# Nanobody replacements against a bacterial PqqD family protein

The target was a bacterial PqqD family protein: MVAFADRVAVPSHVLVRVLDGESVFLNLETERYFGLDETGTRMWQLLTSLPSIDAVYQQLLAEYEVDADLLRMNLEDLLQRLVTNGLLHVTPNNSGTPPAV

Starting nanobody (numbered sequentially): EVQLVESGGGVVQPGGSLRLSCAASGFTIDDYILYWYRQAAGIERELIASIGSFGGTYYVDSVKGRFTISRDNSENTMYLQMNSLRAEDTGLYYCAARKWVGFLRDDYWGQGTLVTVSS

Backbone model:
Amino acid sequence: MVAFADRVAVPSHVLVRVLDGESVFLNLETERYFGLDETGTRMWQLLTSLPSIDAVYQQLLAEYEVDADLLRMNLEDLLQRLVTNGLLHVTPNNSGTPPAV
Amino acid sequence: EVQLVESGGGVVQPGGSLRLSCAASGFTIDDYILYWYRQAAGIERELIASIGSFGGTYYVDSVKGRFTISRDNSENTMYLQMNSLRAEDTGLYYCAARKWVGFLRDDYWGQGTLVTVSS
Repeated sequence: MVAFADRVAVPSHVLVRVLDGESVFLNLETERYFGLDETGTRMWQLLTSLPSIDAVYQQLLAEYEVDADLLRMNLEDLLQRLVTNGLLHVTPNNSGTPPAV
Repeated sequence: EVQLVESGGGVVQPGGSLRLSCAASGFTIDDYILYWYRQAAGIERELIASIGSFGGTYYVDSVKGRFTISRDNSENTMYLQMNSLRAEDTGLYYCAARKWVGFLRDDYWGQGTLVTVSS
């Protein structure tokens, strides 16, 4: 389970292309392709531009007419999926680890 | 050959219970977010419960505390335990699976199982 106070960073070996509101990822280390639909793509874009996962969650609640608990479950599932596939790193907001940006 | 098959529907009195199953064949459910939808006559299909690939759950307010969604990846099956059933729970219940990872998003739907709550 990912802590929403944390932030994320994109590994340098991951390429992302946005095509008609959807996205395609290539992990250059594994040579695997991944895809996200329009909603997943928006979640990704916010994850890579905002300073914490909680900020992303709050922004998504403002942008979509969606139940808060459903959104939280979907965001958590997406985050765990992206980390498991090497497409995203979670960086704790604690001492000792500088941000990847 | 990919299928989702619902079962366990039937006729039950108010206050009763049913357990629905959604069995997958032709693919494994491990990487999918799974959904139960319900459709009453003359109404749009509505999402009622969901379970993520890592076990997170969601329920609409009208079923919270009465319905429990679960998944058993080893049996390739999702379940919906429905307790304290009411007349307004009558409808056709569908399962669906949605995958976020891979080249293409895969959405699969079952054909539905009928639940009737009446005396």

All structures and outcomes here were predicted computationally, and none has been tested experimentally.

## Round 1: G52N, S53N and F54Q

These CDR2 replacements were predicted to weaken binding greatly. In the parent sequence, Ser53 hydrogen-bonded to target Asp77 and Arg81, while Phe54 lay against both and Gln80. The variant could not be placed reliably, so losing the aromatic ring and crowding position 52 remained only possible causes.

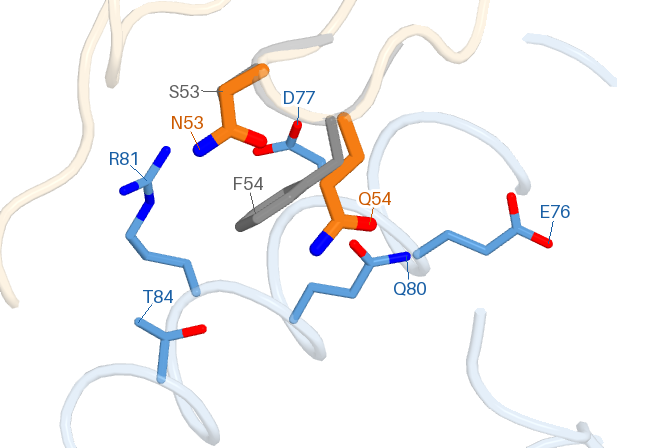
F54Q and S53N overlaid on the parent pose near target Asp77, Gln80 and Arg81, with old side chains gray, new ones orange and target residues blue. Dashes in these pictures mark polar contacts in a single prediction; the description keeps to bonds found in a majority of the models.

## Round 2: G56W, Y58M and G102L

The calculation strongly disfavored this trio. Binder Tyr58 had rested on target Asp67, Asp69 and Leu70, and binder Gly102 had shared a backbone hydrogen bond with target Gly35. No dependable pose emerged, perhaps because bulky residues replaced flexible glycines.

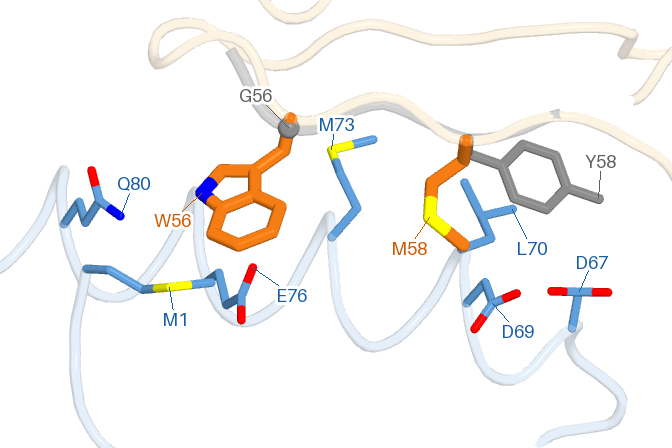
Y58M and G56W overlaid on the parent pose near target Asp69, Leu70 and Met73.

## Round 3: G52L and Y58F

This pair was expected to reduce affinity sharply. Leucine added bulk where binder Gly52 had grazed target Met73 and Asp77, while phenylalanine removed a hydroxyl near target Asp67 and Asp69. With the binding mode uncertain, neither could be singled out.

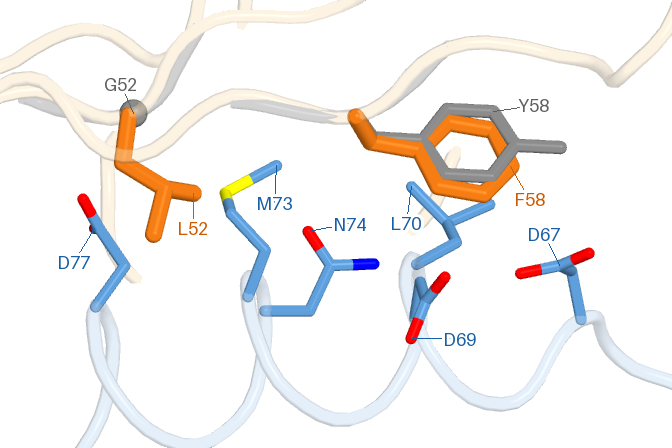
Y58F and G52L overlaid on the parent pose near target Asp69, Met73 and Asp77.

## Round 4: F54K, R98M and W100H

The modelled interface deteriorated severely, leaving no trustworthy pose. Besides binder Phe54, the replacements removed Arg98, which had formed a salt bridge with target Asp37, and the Trp100 ring that had covered target Leu36, Asp37 and Gly40. Any of these losses could have contributed.

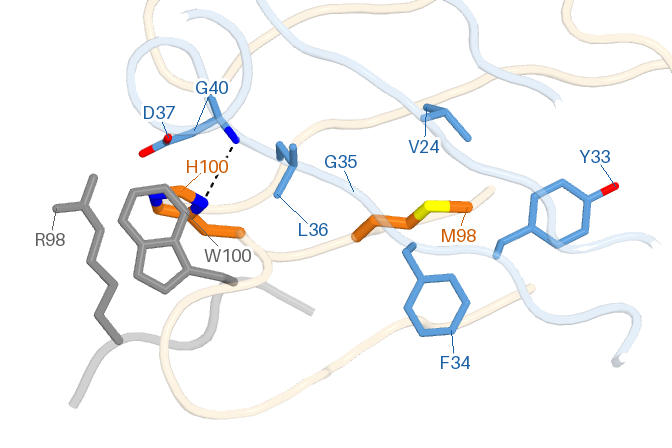
W100H and R98M near target Leu36, Asp37 and Gly40.

## Round 5: S53T and V101T

Together, these threonines were predicted to strengthen binding greatly, and the variant became the parent sequence. The pose shifted: binder residue 101 left target Phe34 and Arg81 for Gly35 and Leu36, forming a backbone hydrogen bond with Asp37. Threonine resembles valine in shape, but its hydroxyl may have better suited this exposed backbone.

Binder Thr53 kept serine's hydrogen bonds and added packing against target Asp77 and Arg81. Binder Trp100 reached target Arg81 and Leu82, and binder Asp30 gained a backbone hydrogen bond to Arg81, although the Arg98 salt bridge disappeared. Neither replacement was tested alone.

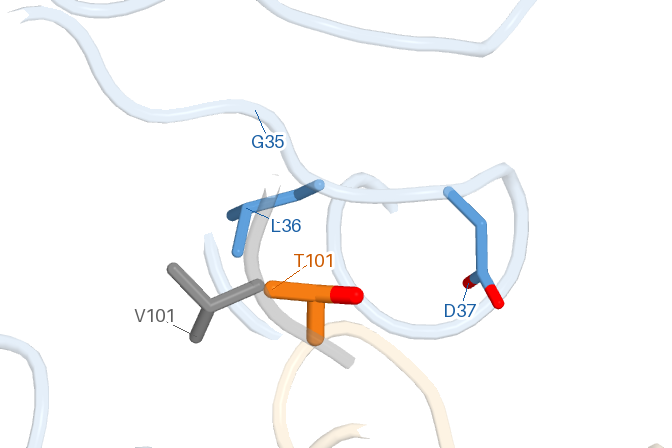
V101T near target Gly35, Leu36 and Asp37, with the earlier binder overlaid on the new pose.

## Round 6: W100L and F103R

Replacing both CDR3 aromatics was heavily disfavored by the calculation. Trp100 had contacted target Leu36, Leu78, Arg81 and Leu82, while Phe103 had nestled against target Thr39, Met43, Tyr64, Leu71 and Asn74. In the altered pose, leucine made only glancing contacts and arginine no lasting ones. A charge probably suited the partly hydrophobic patch poorly.

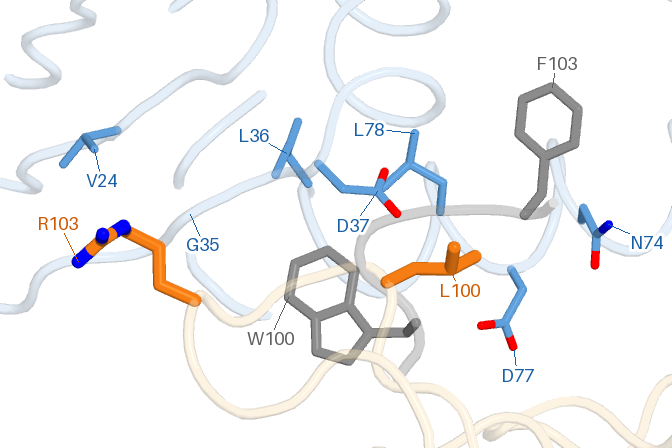
W100L and F103R near target Leu36, Asp37 and Asn74.

## Round 7: I33N and R105K

Predicted binding became much weaker. Ile33 in CDR1 had packed against target Asp77, which asparagine only brushed, and binder Lys105 lost arginine's faint contact with target Asp37. The binder's Asp30 hydrogen bond also vanished, suggesting a wider loosening.

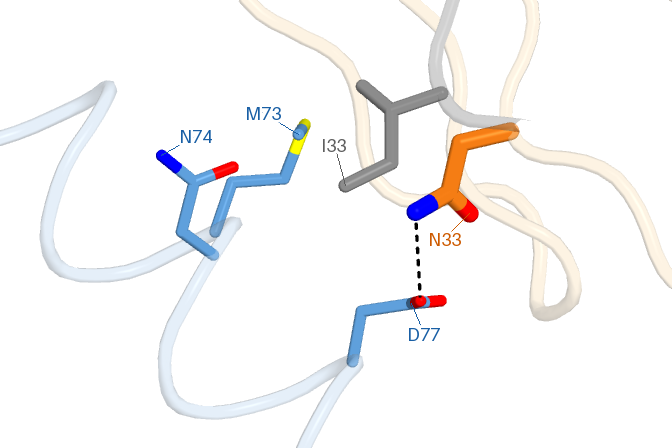
I33N near target Met73, Asn74 and Asp77.

## Round 8: S50Y and F103S

These replacements were expected to reduce affinity drastically, and the binder's placement became unreliable. Serine probably could not cover the patch under binder Phe103, while tyrosine may have been too large where binder Ser50 had skimmed target Leu70 and Met73.

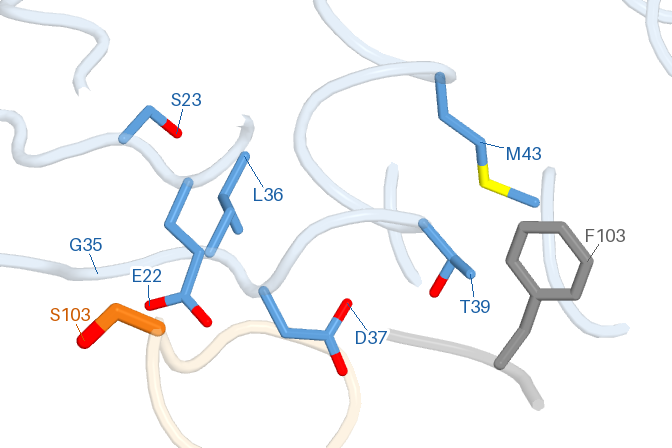
F103S overlaid on the parent pose near target Asp37, Thr39 and Met43.

## Round 9: K99R, G102S and R105K

The modelled interface deteriorated with these CDR3 replacements. Residue 99 still made no lasting contact, and residues 102 and 105 touched the target only lightly. However, binder Trp100 traded target Leu36 for Phe34, and binder Phe103 lost its backbone hydrogen bond to target Thr39, suggesting a distorted loop.

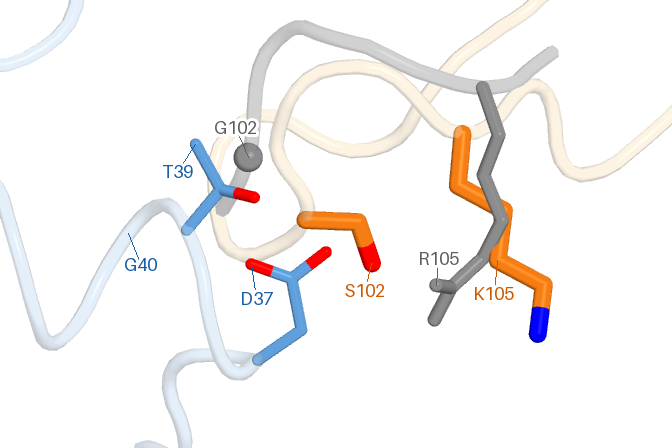
G102S and R105K near target Asp37, Thr39 and Gly40.

## Round 10: T53S, R105K and D106P

The calculation favored this combination, which became the parent sequence. Binder Ser53 kept the hydrogen bonds without threonine's packing, and neither Lys105 nor Pro106 held the target. Binder Arg98 regained its salt bridge to target Asp37 and binder Leu104 met target Val66, although Ile33 lost its packing. Proline restricts the backbone and may have helped shape CDR3, but its effect was not isolated.

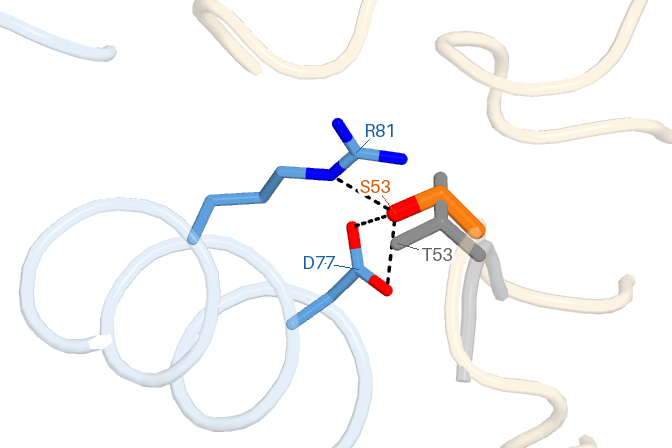
T53S near target Asp77 and Arg81.

## Round 11: W100Y and T101E

A large drop in affinity was expected from this pair. Binder Tyr100 retained target Leu78 and Arg81 but missed Leu36 and Leu82. Binder Glu101 kept the backbone bond to target Asp37, yet its negative charge may have been unwelcome there, and the Arg98 salt bridge broke.

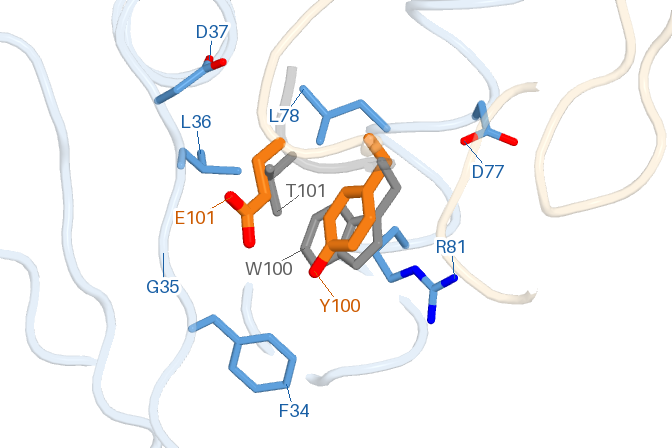
W100Y and T101E near target Leu36, Asp37, Leu78 and Arg81.

## Round 12: T101V and K105R

Restoring these starting residues was predicted to weaken binding substantially. Binder Val101 made the same contacts as threonine, residue 105 remained unengaged, and binder Leu104 slipped off target Val66. The contacts did not explain so large an effect, though it fitted a role for threonine's hydroxyl.

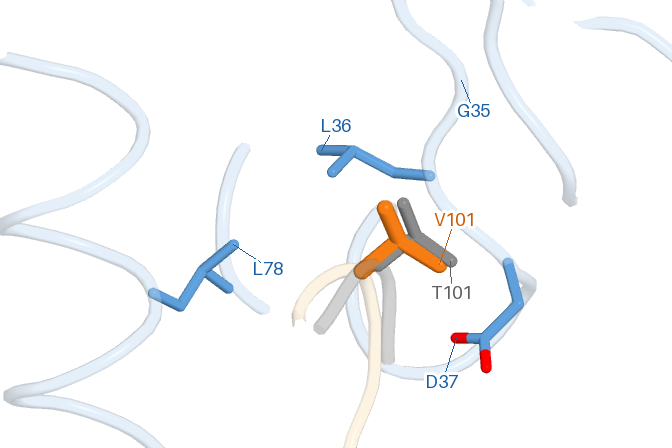
T101V near target Gly35, Leu36 and Asp37.

## Round 13: T101D and F103L

Here the modelled interface deteriorated markedly. Binder Asp101 brought a like charge close to target Asp37, and binder Leu103 kept target Thr39 and Asn74 but lost Met43, Tyr64 and Leu71. The binder's Asp31 and Arg98 salt bridges also broke. Repulsion and reduced packing plausibly both mattered.

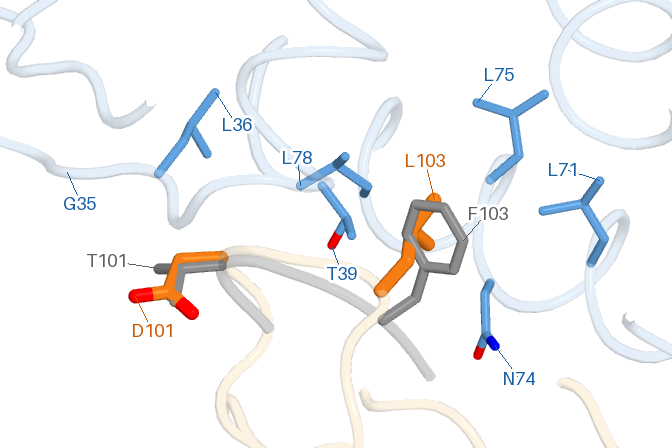
F103L and T101D near target Leu36, Thr39, Leu71 and Asn74.

## Round 14: S50V and W100A

Predicted affinity was essentially unchanged, and the parent sequence was retained. Of tryptophan's partners, binder Ala100 kept only target Arg81, while binder Val50 turned a light touch on target Leu70 and Met73 into packing. That hydrophobic gain may have offset the loss, or tryptophan may have mattered less than its contacts suggested.

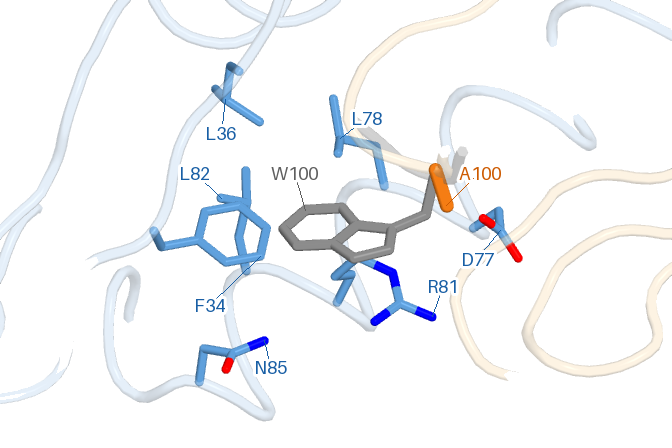
W100A near target Leu36, Leu78, Arg81 and Leu82.

## Round 15: F54K and T101E

These charged replacements were strongly disfavored by the calculation. Contacts persisted, but binder Lys54 sat close to the positive target Arg81, and binder Glu101 remained backbone-bonded to the negative target Asp37. Charge mismatch was a plausible cause.

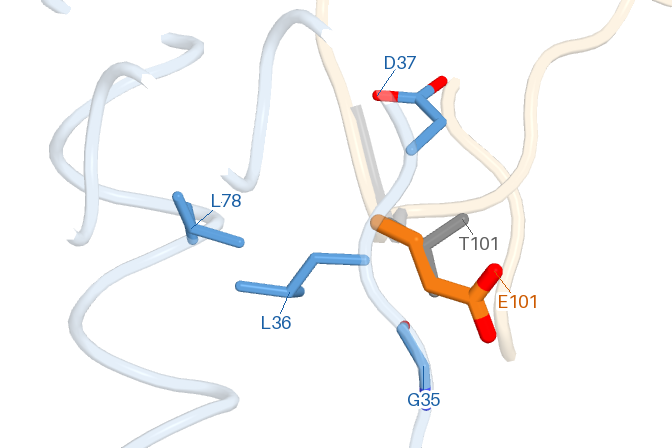
T101E near target Gly35, Leu36 and Asp37.

## Round 16: G56V, R98H and W100G

This set was expected to reduce affinity greatly. Binder Val56 gained packing against target Met73, but His98 lacked arginine's salt bridge, and Gly100 offered only a backbone hydrogen bond to target Arg81. Binder Asp30 and Phe54 also lost backbone hydrogen bonds, so the losses apparently outweighed the gains.

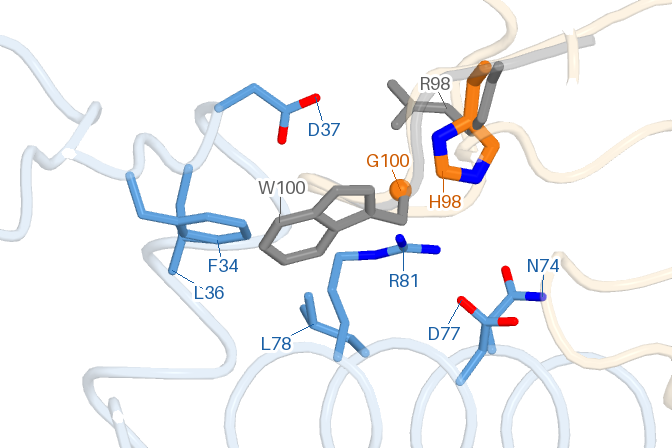
W100G and R98H near target Asp37, Asn74 and Arg81.

## The resulting design and what the target wants

The best design came from round 10. It carried V101T, R105K and D106P, had a confidently modelled interface, and was predicted to bind far better than the starting nanobody.

Final sequence: EVQLVESGGGVVQPGGSLRLSCAASGFTIDDYILYWYRQAAGIERELIASIGSFGGTYYVDSVKGRFTISRDNSENTMYLQMNSLRAEDTGLYYCAARKWTGFLKPDYWGQGTLVTVSS

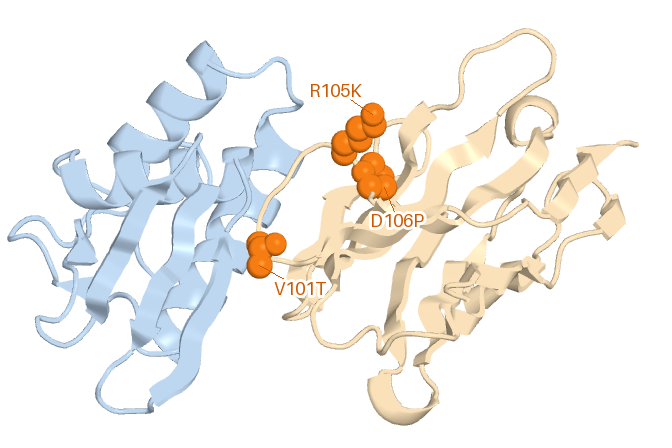
The final complex, with the target pale blue, the binder pale orange and side chains differing from the start as orange spheres.

In CDR3, the predictions favored a small, neutral, polar Thr101 along target Gly35 to Asp37, a positive Arg98 opposite Asp37, and hydrophobic Phe103 and Leu104 around target Thr39 and Tyr64. Binder Trp100 covered target Leu36, Leu78 and Leu82, although alanine was tolerated alongside S50V. Any benefit from Lys105 and Pro106 appeared indirect.

Around target Asp77 and Arg81, the favored binder offered acidic Asp31, hydrogen-bonding serine or threonine at 53, and aromatic Phe54. Its Leu47 and Tyr58 covered target Leu70, and its Lys64 paired with target Asp69.

The predictions disfavored variants with an acid at binder position 101, lysine at 54, no ring at 103, or larger residues replacing glycines 52, 56 and 102. Because every round combined replacements, these single-position preferences remained inferences.